# Nanobody design review: an RNA polymerase alpha C-terminal domain-containing protein

The target is an RNA polymerase alpha subunit C-terminal domain-containing protein from *Desulfitobacterium metallireducens*.

Target sequence: MGLVEEDNEWEESCSMVIEGKATRFICDLCQKEYSTREAAEKCQEWCQRFVDSPNLTNLKLSPRVFNALYRAKIYTVSDLKKHSEEELLVIEGFGRKSVLEVREKLKQYEEVL

Starting nanobody, numbered sequentially along the chain: QVQLVESGGGVVQAGGSLRLSCAASGSVSAFIEMAWYRQAPGNVRRLVAAIDVVRGTTNYEDSVRGRFTISRDNAENTVSLQMNSLKPEDTAIYYCNVLAVDLDGEDAFASWGQGTQVTVSS

Computed backbone of the complex, before any changes:
Amino acid sequence: MGLVEEDNEWEESCSMVIEGKATRFICDLCQKEYSTREAAEKCQEWCQRFVDSPNLTNLKLSPRVFNALYRAKIYTVSDLKKHSEEELLVIEGFGRKSVLEVREKLKQYEEVL
Amino acid sequence: QVQLVESGGGVVQAGGSLRLSCAASGSVSAFIEMAWYRQAPGNVRRLVAAIDVVRGTTNYEDSVRGRFTISRDNAENTVSLQMNSLKPEDTAIYYCNVLAVDLDGEDAFASWGQGTQVTVSS
Repeated sequence: MGLVEEDNEWEESCSMVIEGKATRFICDLCQKEYSTREAAEKCQEWCQRFVDSPNLTNLKLSPRVFNALYRAKIYTVSDLKKHSEEELLVIEGFGRKSVLEVREKLKQYEEVL
Repeated sequence: QVQLVESGGGVVQAGGSLRLSCAASGSVSAFIEMAWYRQAPGNVRRLVAAIDVVRGTTNYEDSVRGRFTISRDNAENTVSLQMNSLKPEDTAIYYCNVLAVDLDGEDAFASWGQGTQVTVSS
């Protein structure tokens, strides 16, 4: 292969769409790349939220209670602790049994910590 | 939405091993956590194991710790559960669960598989 790179000296040019030095934005927590700063910042906010507090999965809630909390945008143990039991009762699908489950599971979680 | 494809369930003798697999795909901006739950007859569905995509940490139900291993393949968005030293008490339907952020990045949501039966005979 003495004349190796004549193929490589031809750039295939159908149009003048050339990939420039595109700035890539990286979430430093999960290492995912984005084409815009806004997308990377939003990813970092989500990742930081789950770094700052464990996901509700750690409470070992029943799927019914877990799903109801997620629908109410309560995702982490910290999120859950910000709500009084009275505030939890207004969540769609939450009644006294659900609040008692949360109370018990939080107690059990904190006893193991 | 996220599509979940589960495999690996079946019938096995006590002391045996099985490996469950779940492939996740879909229009999401990020995956946050992947997990396995199980539901034994007459009981509620409960967490077996979870792996946090961001932290890389794992969480296990006490009764399976040391016997089950959860692992994730980032390239294929696949979560697996290696189940060793199986006991009749492990008989259940096993469900794959993923937590993801929607494509516009505004909300997180959970998605569930249809379940795969694991039966451990004595």

All structures and outcomes here were computed, and none has been checked by experiment.

## CDR2, CDR3 and the target's lysines

The first mutant, N59→Y in CDR2, ranked worse than the starting design, which remained the incumbent. N59 had only grazed the target's T57, N58 and K60. Tyrosine offered a longer reach, but the mutant could not be placed reliably on the target, so no particular contact explained the loss.

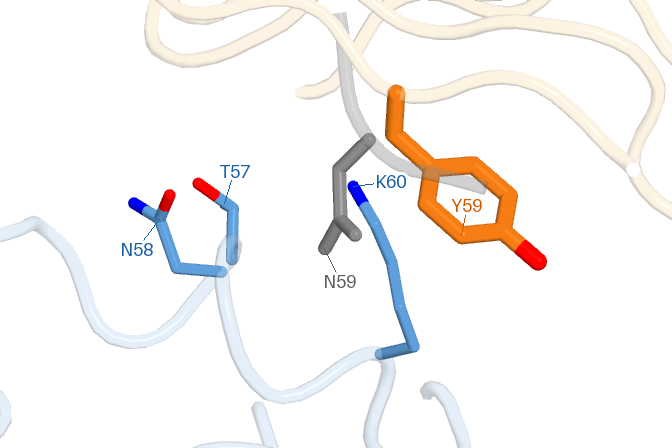
N59→Y beside the target's T57, N58 and K60, with the old side chain in gray, the new one in orange and target residues in blue. Only one of the repeated predictions is pictured each time, with dashes for its possible hydrogen bonds; the text counts only contacts that most of the models share.

With V54→Y in CDR2 and V101→F in CDR3, predicted binding was much weaker. The valines had rested against the target's C47 and W46, neighbours on one helix. No dependable model of the complex emerged. The aromatic rings may have needed more room than that surface offered, though either change could have been responsible.

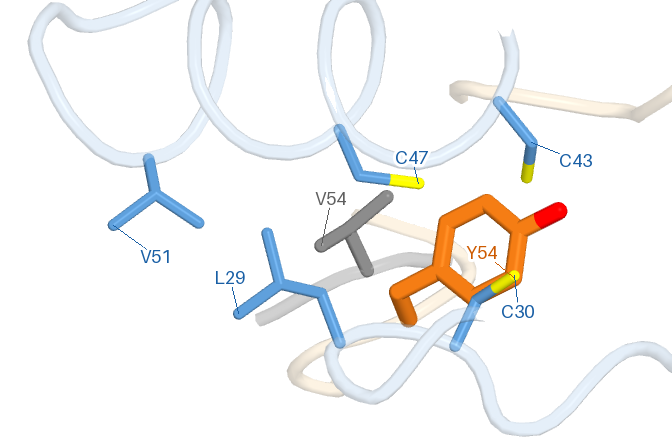
V54→Y, laid onto the incumbent's pose, with the target's L29, C30, C43, C47 and V51.

E106→D in CDR3 left the ranking essentially unchanged and was not kept. Aspartate, though shorter, formed the same salt bridge to the target's K42, suggesting some tolerance for length. Elsewhere, the binder's Y37 met the target's P63, while the target's K60 lost the binder's L47 and gained a like-charged neighbour in R65.

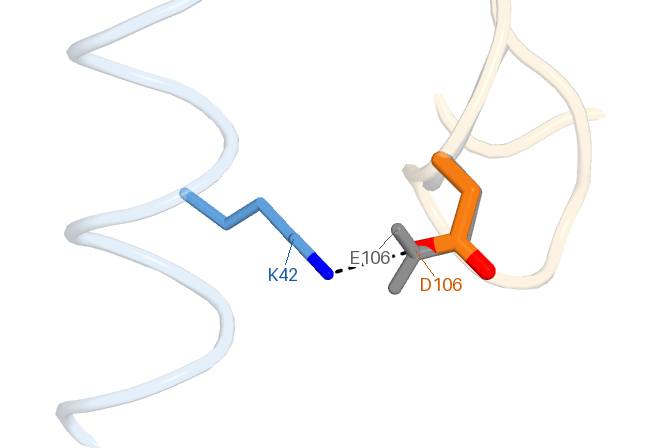
E106→D next to the target's K42.

The CDR3 pair L99→N and D107→P was predicted to destabilize the complex severely. L99 had lain against the target's F66 and Y70, and D107 had formed a salt bridge with its K73. The mutant's placement was uncertain. It put a polar amide where a leucine had covered aromatic rings, removed a charge and constrained the loop, any of which could have been costly.

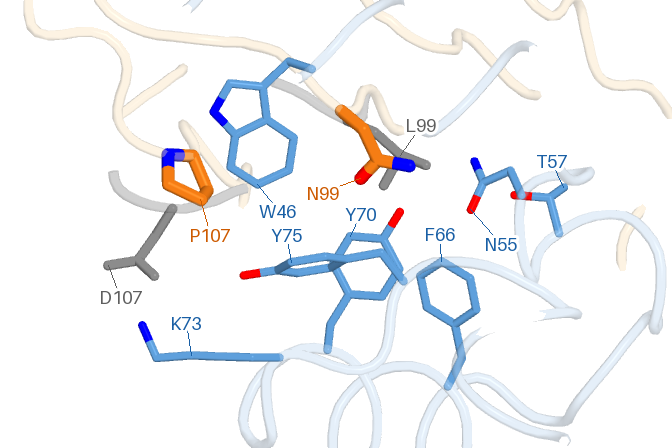
L99→N and D107→P, laid onto the incumbent's pose, with the target's W46, F66, Y70 and K73 among the surrounding residues.

## The aromatic surface around W46 and F50

Combining I32→F in CDR1 with G105→L in CDR3 had a roughly neutral predicted effect. The phenylalanine kept the isoleucine's contact with the target's F50 and also reached W46. However, the glycine's backbone hydrogen bond to W46 disappeared, and the leucine found no lasting partner. Smaller shifts appeared near the target's P54 and K60. Gains and losses may have cancelled, and the incumbent stayed.

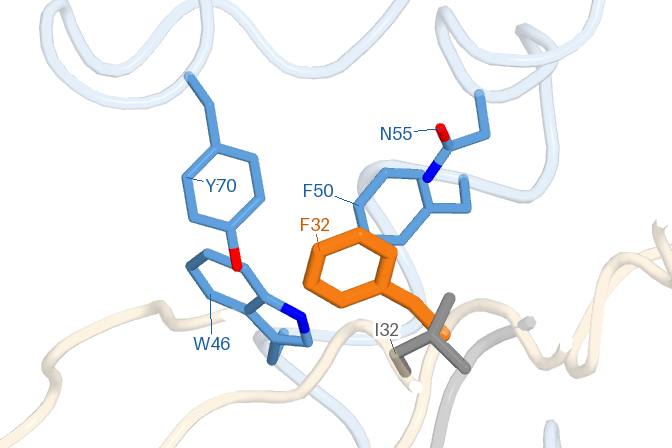
I32→F with the target's W46, F50, N55 and Y70.

A30→G with I32→V, both in CDR1, was inferior by the score. A30 had only brushed the target's K32, whereas I32 had sat against its F50. The prediction did not settle on an arrangement. Valine may have covered the ring less well, or glycine may have loosened the loop.

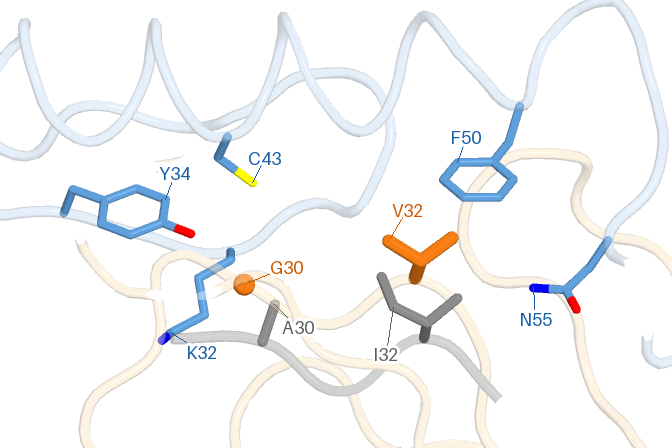
A30→G and I32→V with the target's K32, Y34, C43, F50 and N55.

For A108→L in CDR3, the predicted effect was negative. The alanine had nestled among the target's W46, Y70 and Y75, with a backbone hydrogen bond to Y75. The leucine mutant gave no trustworthy pose. Since this change came alone, a reasonable inference is that the space between the rings suited a methyl group better than a longer, branched side chain.

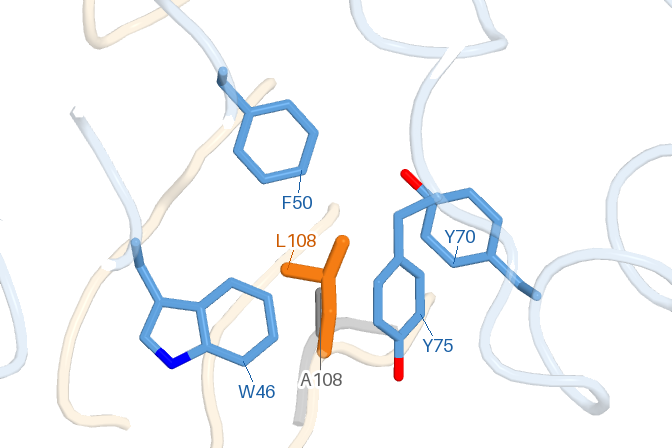
A108→L among the target's W46, F50, Y70 and Y75.

## Charged side chains and their hydrophobic neighbours

The CDR2 mutant carrying R55→I and N59→D ranked far worse. R55 had leaned on the target's V51 and hydrogen-bonded to the backbone of F50 and V51, which an isoleucine side chain cannot do. N59 had made only faint contacts. Losing the arginine was therefore the likelier cause, but the changes came together and the resulting structure was too uncertain to interpret.

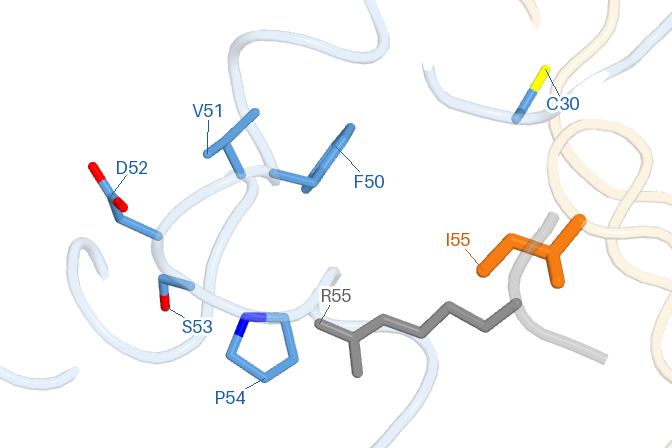
R55→I beside the target's F50, V51, D52, S53 and P54.

E106→R in CDR3 made predicted binding much weaker. It put a positive charge where glutamate had paired with the target's K42, and the binder no longer docked convincingly. Because aspartate had been tolerated here, repulsion from the lysine was a plausible reason, perhaps worsened by arginine's bulk.

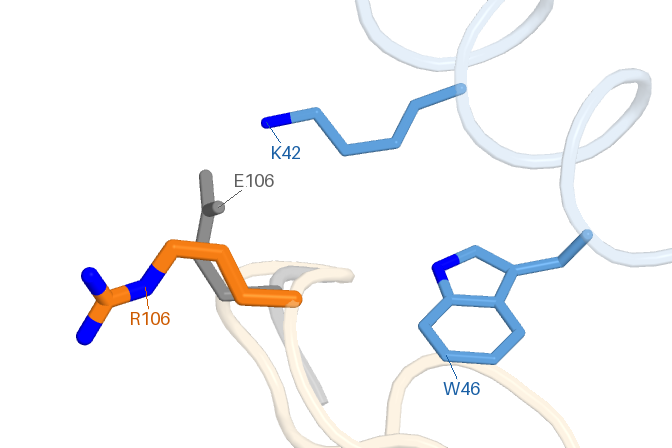
E106→R, laid onto the incumbent's pose, with the target's K42 and W46.

V54→I in CDR2 with A110→F in CDR3 was far inferior by the score. V54 had touched the target's C47, and A110 had sat just at the edge of its F66, N67 and Y70. No reliable pose was found. The phenylalanine added much more volume than the isoleucine and may have crowded the interface, although this mutant could not separate their effects.

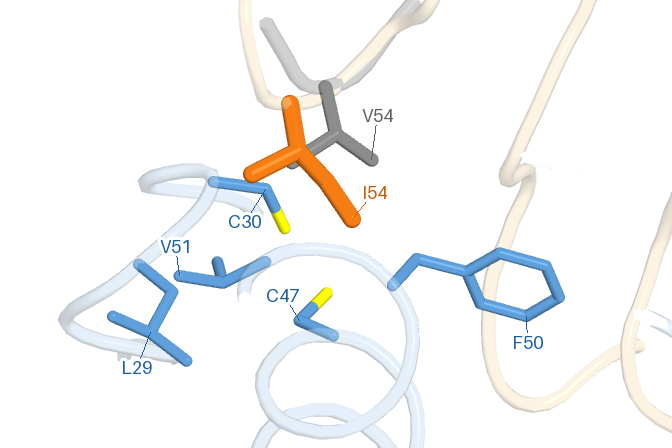
V54→I with the target's L29, C30, C47, F50 and V51.

## The target's V51 to T57 stretch

E33→N in CDR1 with A110→P in CDR3 was predicted to stabilize the complex greatly, and this mutant became the incumbent. Asparagine kept the glutamate's hydrogen bonds to the target's N55 and T57, while its close contact shifted from T57 to N55. Proline settled against the target's F66 and Y70, which alanine had hardly reached. The binder's L99 exchanged F66 for the target's N55, and its D107 gained a hydrogen bond to Y75.

Both changes made chemical sense. A neutral amide can hydrogen-bond without the cost of burying a charge, and proline offers a compact, rigid ring that sits well against aromatics. Their separate shares of the gain were unknown.

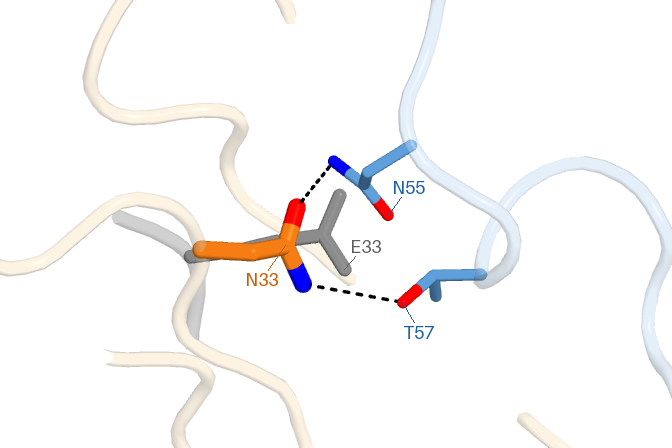
E33→N with the target's N55 and T57.

R55→Y in CDR2 ranked far worse than the new incumbent, in which the arginine hydrogen-bonded to the backbone of the target's V51. With tyrosine, the binder's position became uncertain. A stiff ring probably could not reproduce the reach and bonding geometry of the flexible arginine.

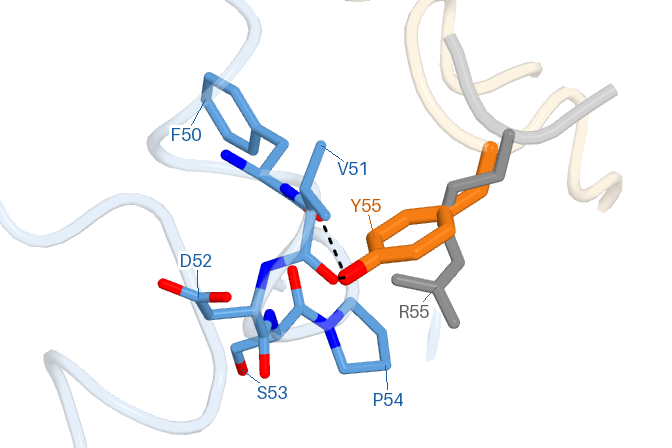
R55→Y beside the target's F50, V51, D52, S53 and P54.

Pairing R55→K in CDR2 with F109→V in CDR3 had a strongly negative predicted effect. Lysine preserved the bond to the target's V51 backbone, so that bond alone was not enough. F109 had only skimmed the target's Y70, and valine made no consistent contact.

Despite new contacts from the binder's A30, N33 and D52, L99 left the target's N55, and G105 and D107 lost their hydrogen bonds to its W46 and Y75. These CDR3 losses suggested that F109 had helped shape the loop, though the lysine could also have contributed.

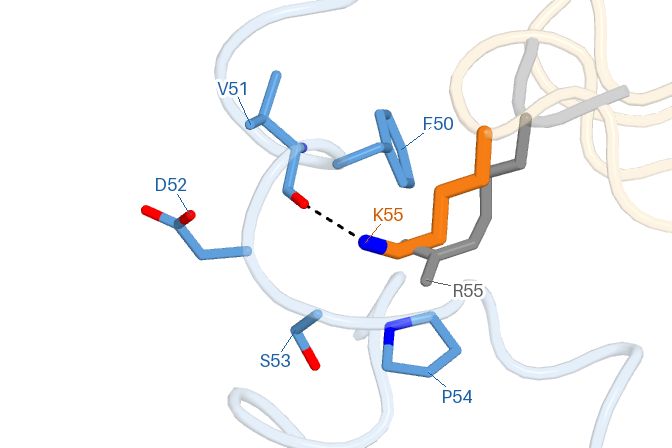
R55→K beside the target's F50, V51, D52, S53 and P54.

Predicted binding was also much weaker with N33→E in CDR1 and V54→I in CDR2. Isoleucine kept the contact with the target's C47 and added L29. The restored glutamate still hydrogen-bonded to the target's N55 and T57, but lay against T57 instead of N55, and the binder's L99 lost N55 too. Such modest shifts did not explain so large a drop. A cost for burying the glutamate was plausible but unproven.

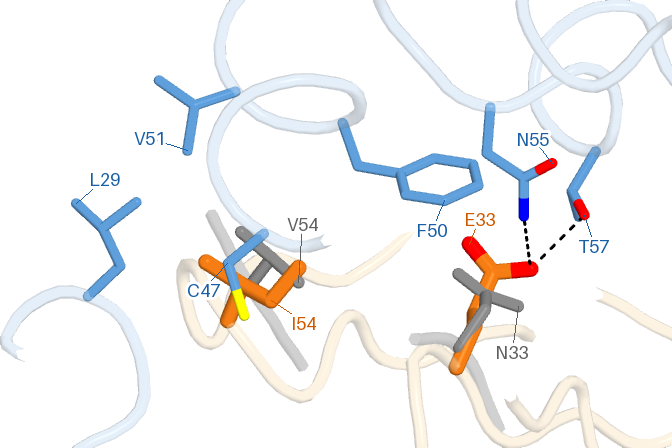
N33→E and V54→I with the target's L29, C47, F50, V51, N55 and T57.

## The W46 and C47 helix, K73 and K60

R55→T in CDR2 with V101→A in CDR3 ranked worse. Threonine lost the arginine's bond to the target's V51 backbone and had no regular partner. Alanine still touched the target's W46, with less surface than valine. New contacts from the binder's A30 to the target's C43 and W46, and from its Y60 backbone to K60, apparently did not compensate for the two shortened side chains.

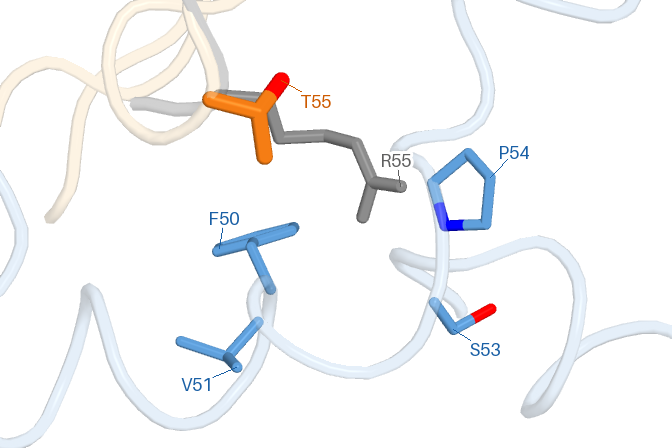
R55→T with the target's F50, V51, S53 and P54.

V54→T in CDR2 with D107→G in CDR3 was predicted to destabilize the complex markedly. Threonine kept the contact with the target's C47 and reached L29, but brought a hydroxyl into hydrophobic surroundings. Glycine gave up the salt bridge to the target's K73 and the hydrogen bond to Y75, and may have made the loop floppier. The binder's L99 regained the target's F66, but that did not rescue the mutant.

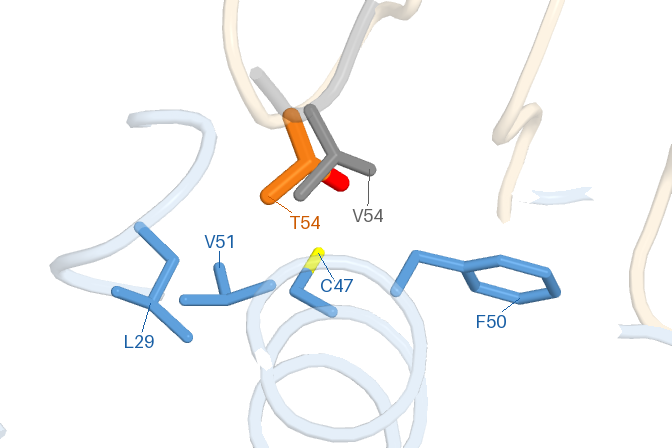
V54→T with the target's L29, C47, F50 and V51.

The mutant with V54→I in CDR2 and D107→E in CDR3 was superior by the score and became the incumbent. Isoleucine extended the hydrophobic contact from the target's C47 to F50. Glutamate kept the negative charge, but in this model it only grazed the target's W46, K73 and Y75, without the aspartate's bonds.

The contacts thus pointed toward isoleucine, although it was never tested alone. Its two earlier losses may have owed more to the accompanying A110→F and N33→E.

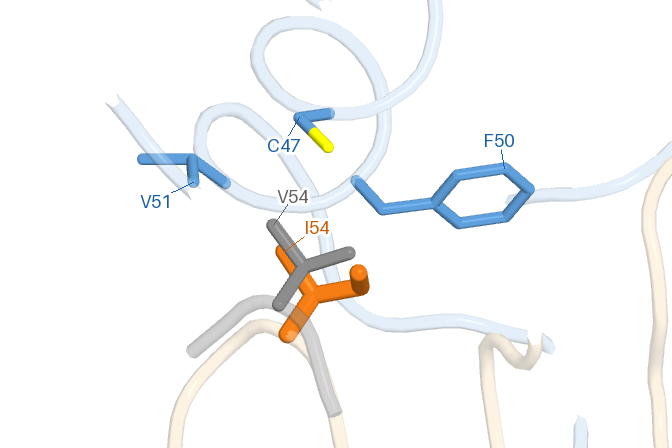
V54→I with the target's C47, F50 and V51.

Repeated on this incumbent, N59→Y in CDR2 ranked better and was kept. Asparagine had hardly engaged the target's N58 and K60, whereas tyrosine lay against K60 and hydrogen-bonded to it. Tyrosine suits lysine because its ring can cover the hydrocarbon stem while its hydroxyl makes a polar contact. The binder's P110 also gained the target's N67 and its W112 gained F66, while A108 lost Y70.

The same change had ranked worse on the starting design. The intervening changes may have seated the binder so that the ring could be used.

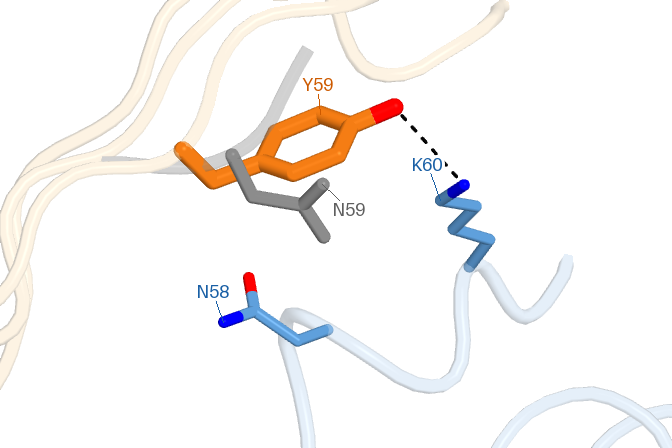
N59→Y with the target's N58 and K60.

## What the target asks of a binder

That last mutant was the best overall. It carried E33→N, V54→I, N59→Y, D107→E and A110→P, ranked far better than the start, and had a confidently predicted interface.

Final sequence: QVQLVESGGGVVQAGGSLRLSCAASGSVSAFINMAWYRQAPGNVRRLVAAIDVIRGTTYYEDSVRGRFTISRDNAENTVSLQMNSLKPEDTAIYYCNVLAVDLDGEEAFPSWGQGTQVTVSS

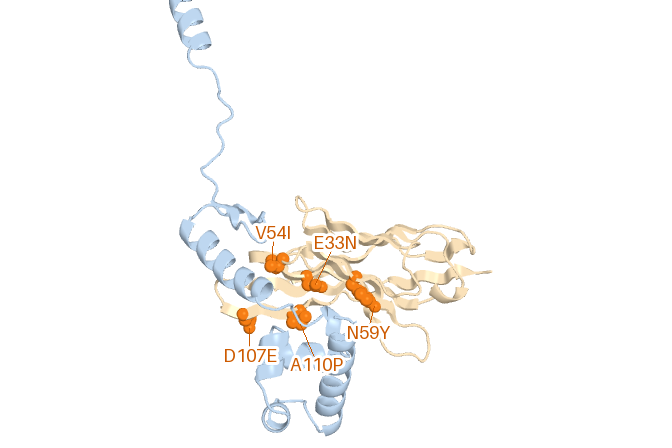
The final complex, with the target in pale blue, the binder in pale orange and side chains that differ from the start as orange spheres.

The predictions favored closely fitted hydrophobic side chains along the target's W46 to V51 helix. In the final model, the binder's V101 and L103 met W46, I32 met F50, and I54 touched C30, C47, F50 and V51. On the adjoining surface, the binder's L99, P110 and W112 together covered the target's P63, F66, N67 and Y70, with a small A108 against Y75.

For polar contacts, they favored asparagine at binder position 33 facing the target's N55 and T57, arginine at 55 bonding to the V51 backbone and, in this background, tyrosine at 59 against K60. The CDR1 backbone bonded to the target's K32 and Y34. Acids suited binder positions 106 and 107. E107 did form a salt bridge to the target's K73 in the final model, although the earlier bridge from E106 to K42 was no longer among the main contacts.

The clearest changes to avoid, each tested alone, were arginine at binder position 106, leucine at 108 and tyrosine at 55. Paired changes also argued, less directly, against other replacements for R55, added aromatic bulk at 54, 101 or 110, and removing L99, F109 or the acid at 107. The predictions favored small adjustments of fit that preserved these contacts, and a change rejected in one background could rank better in another.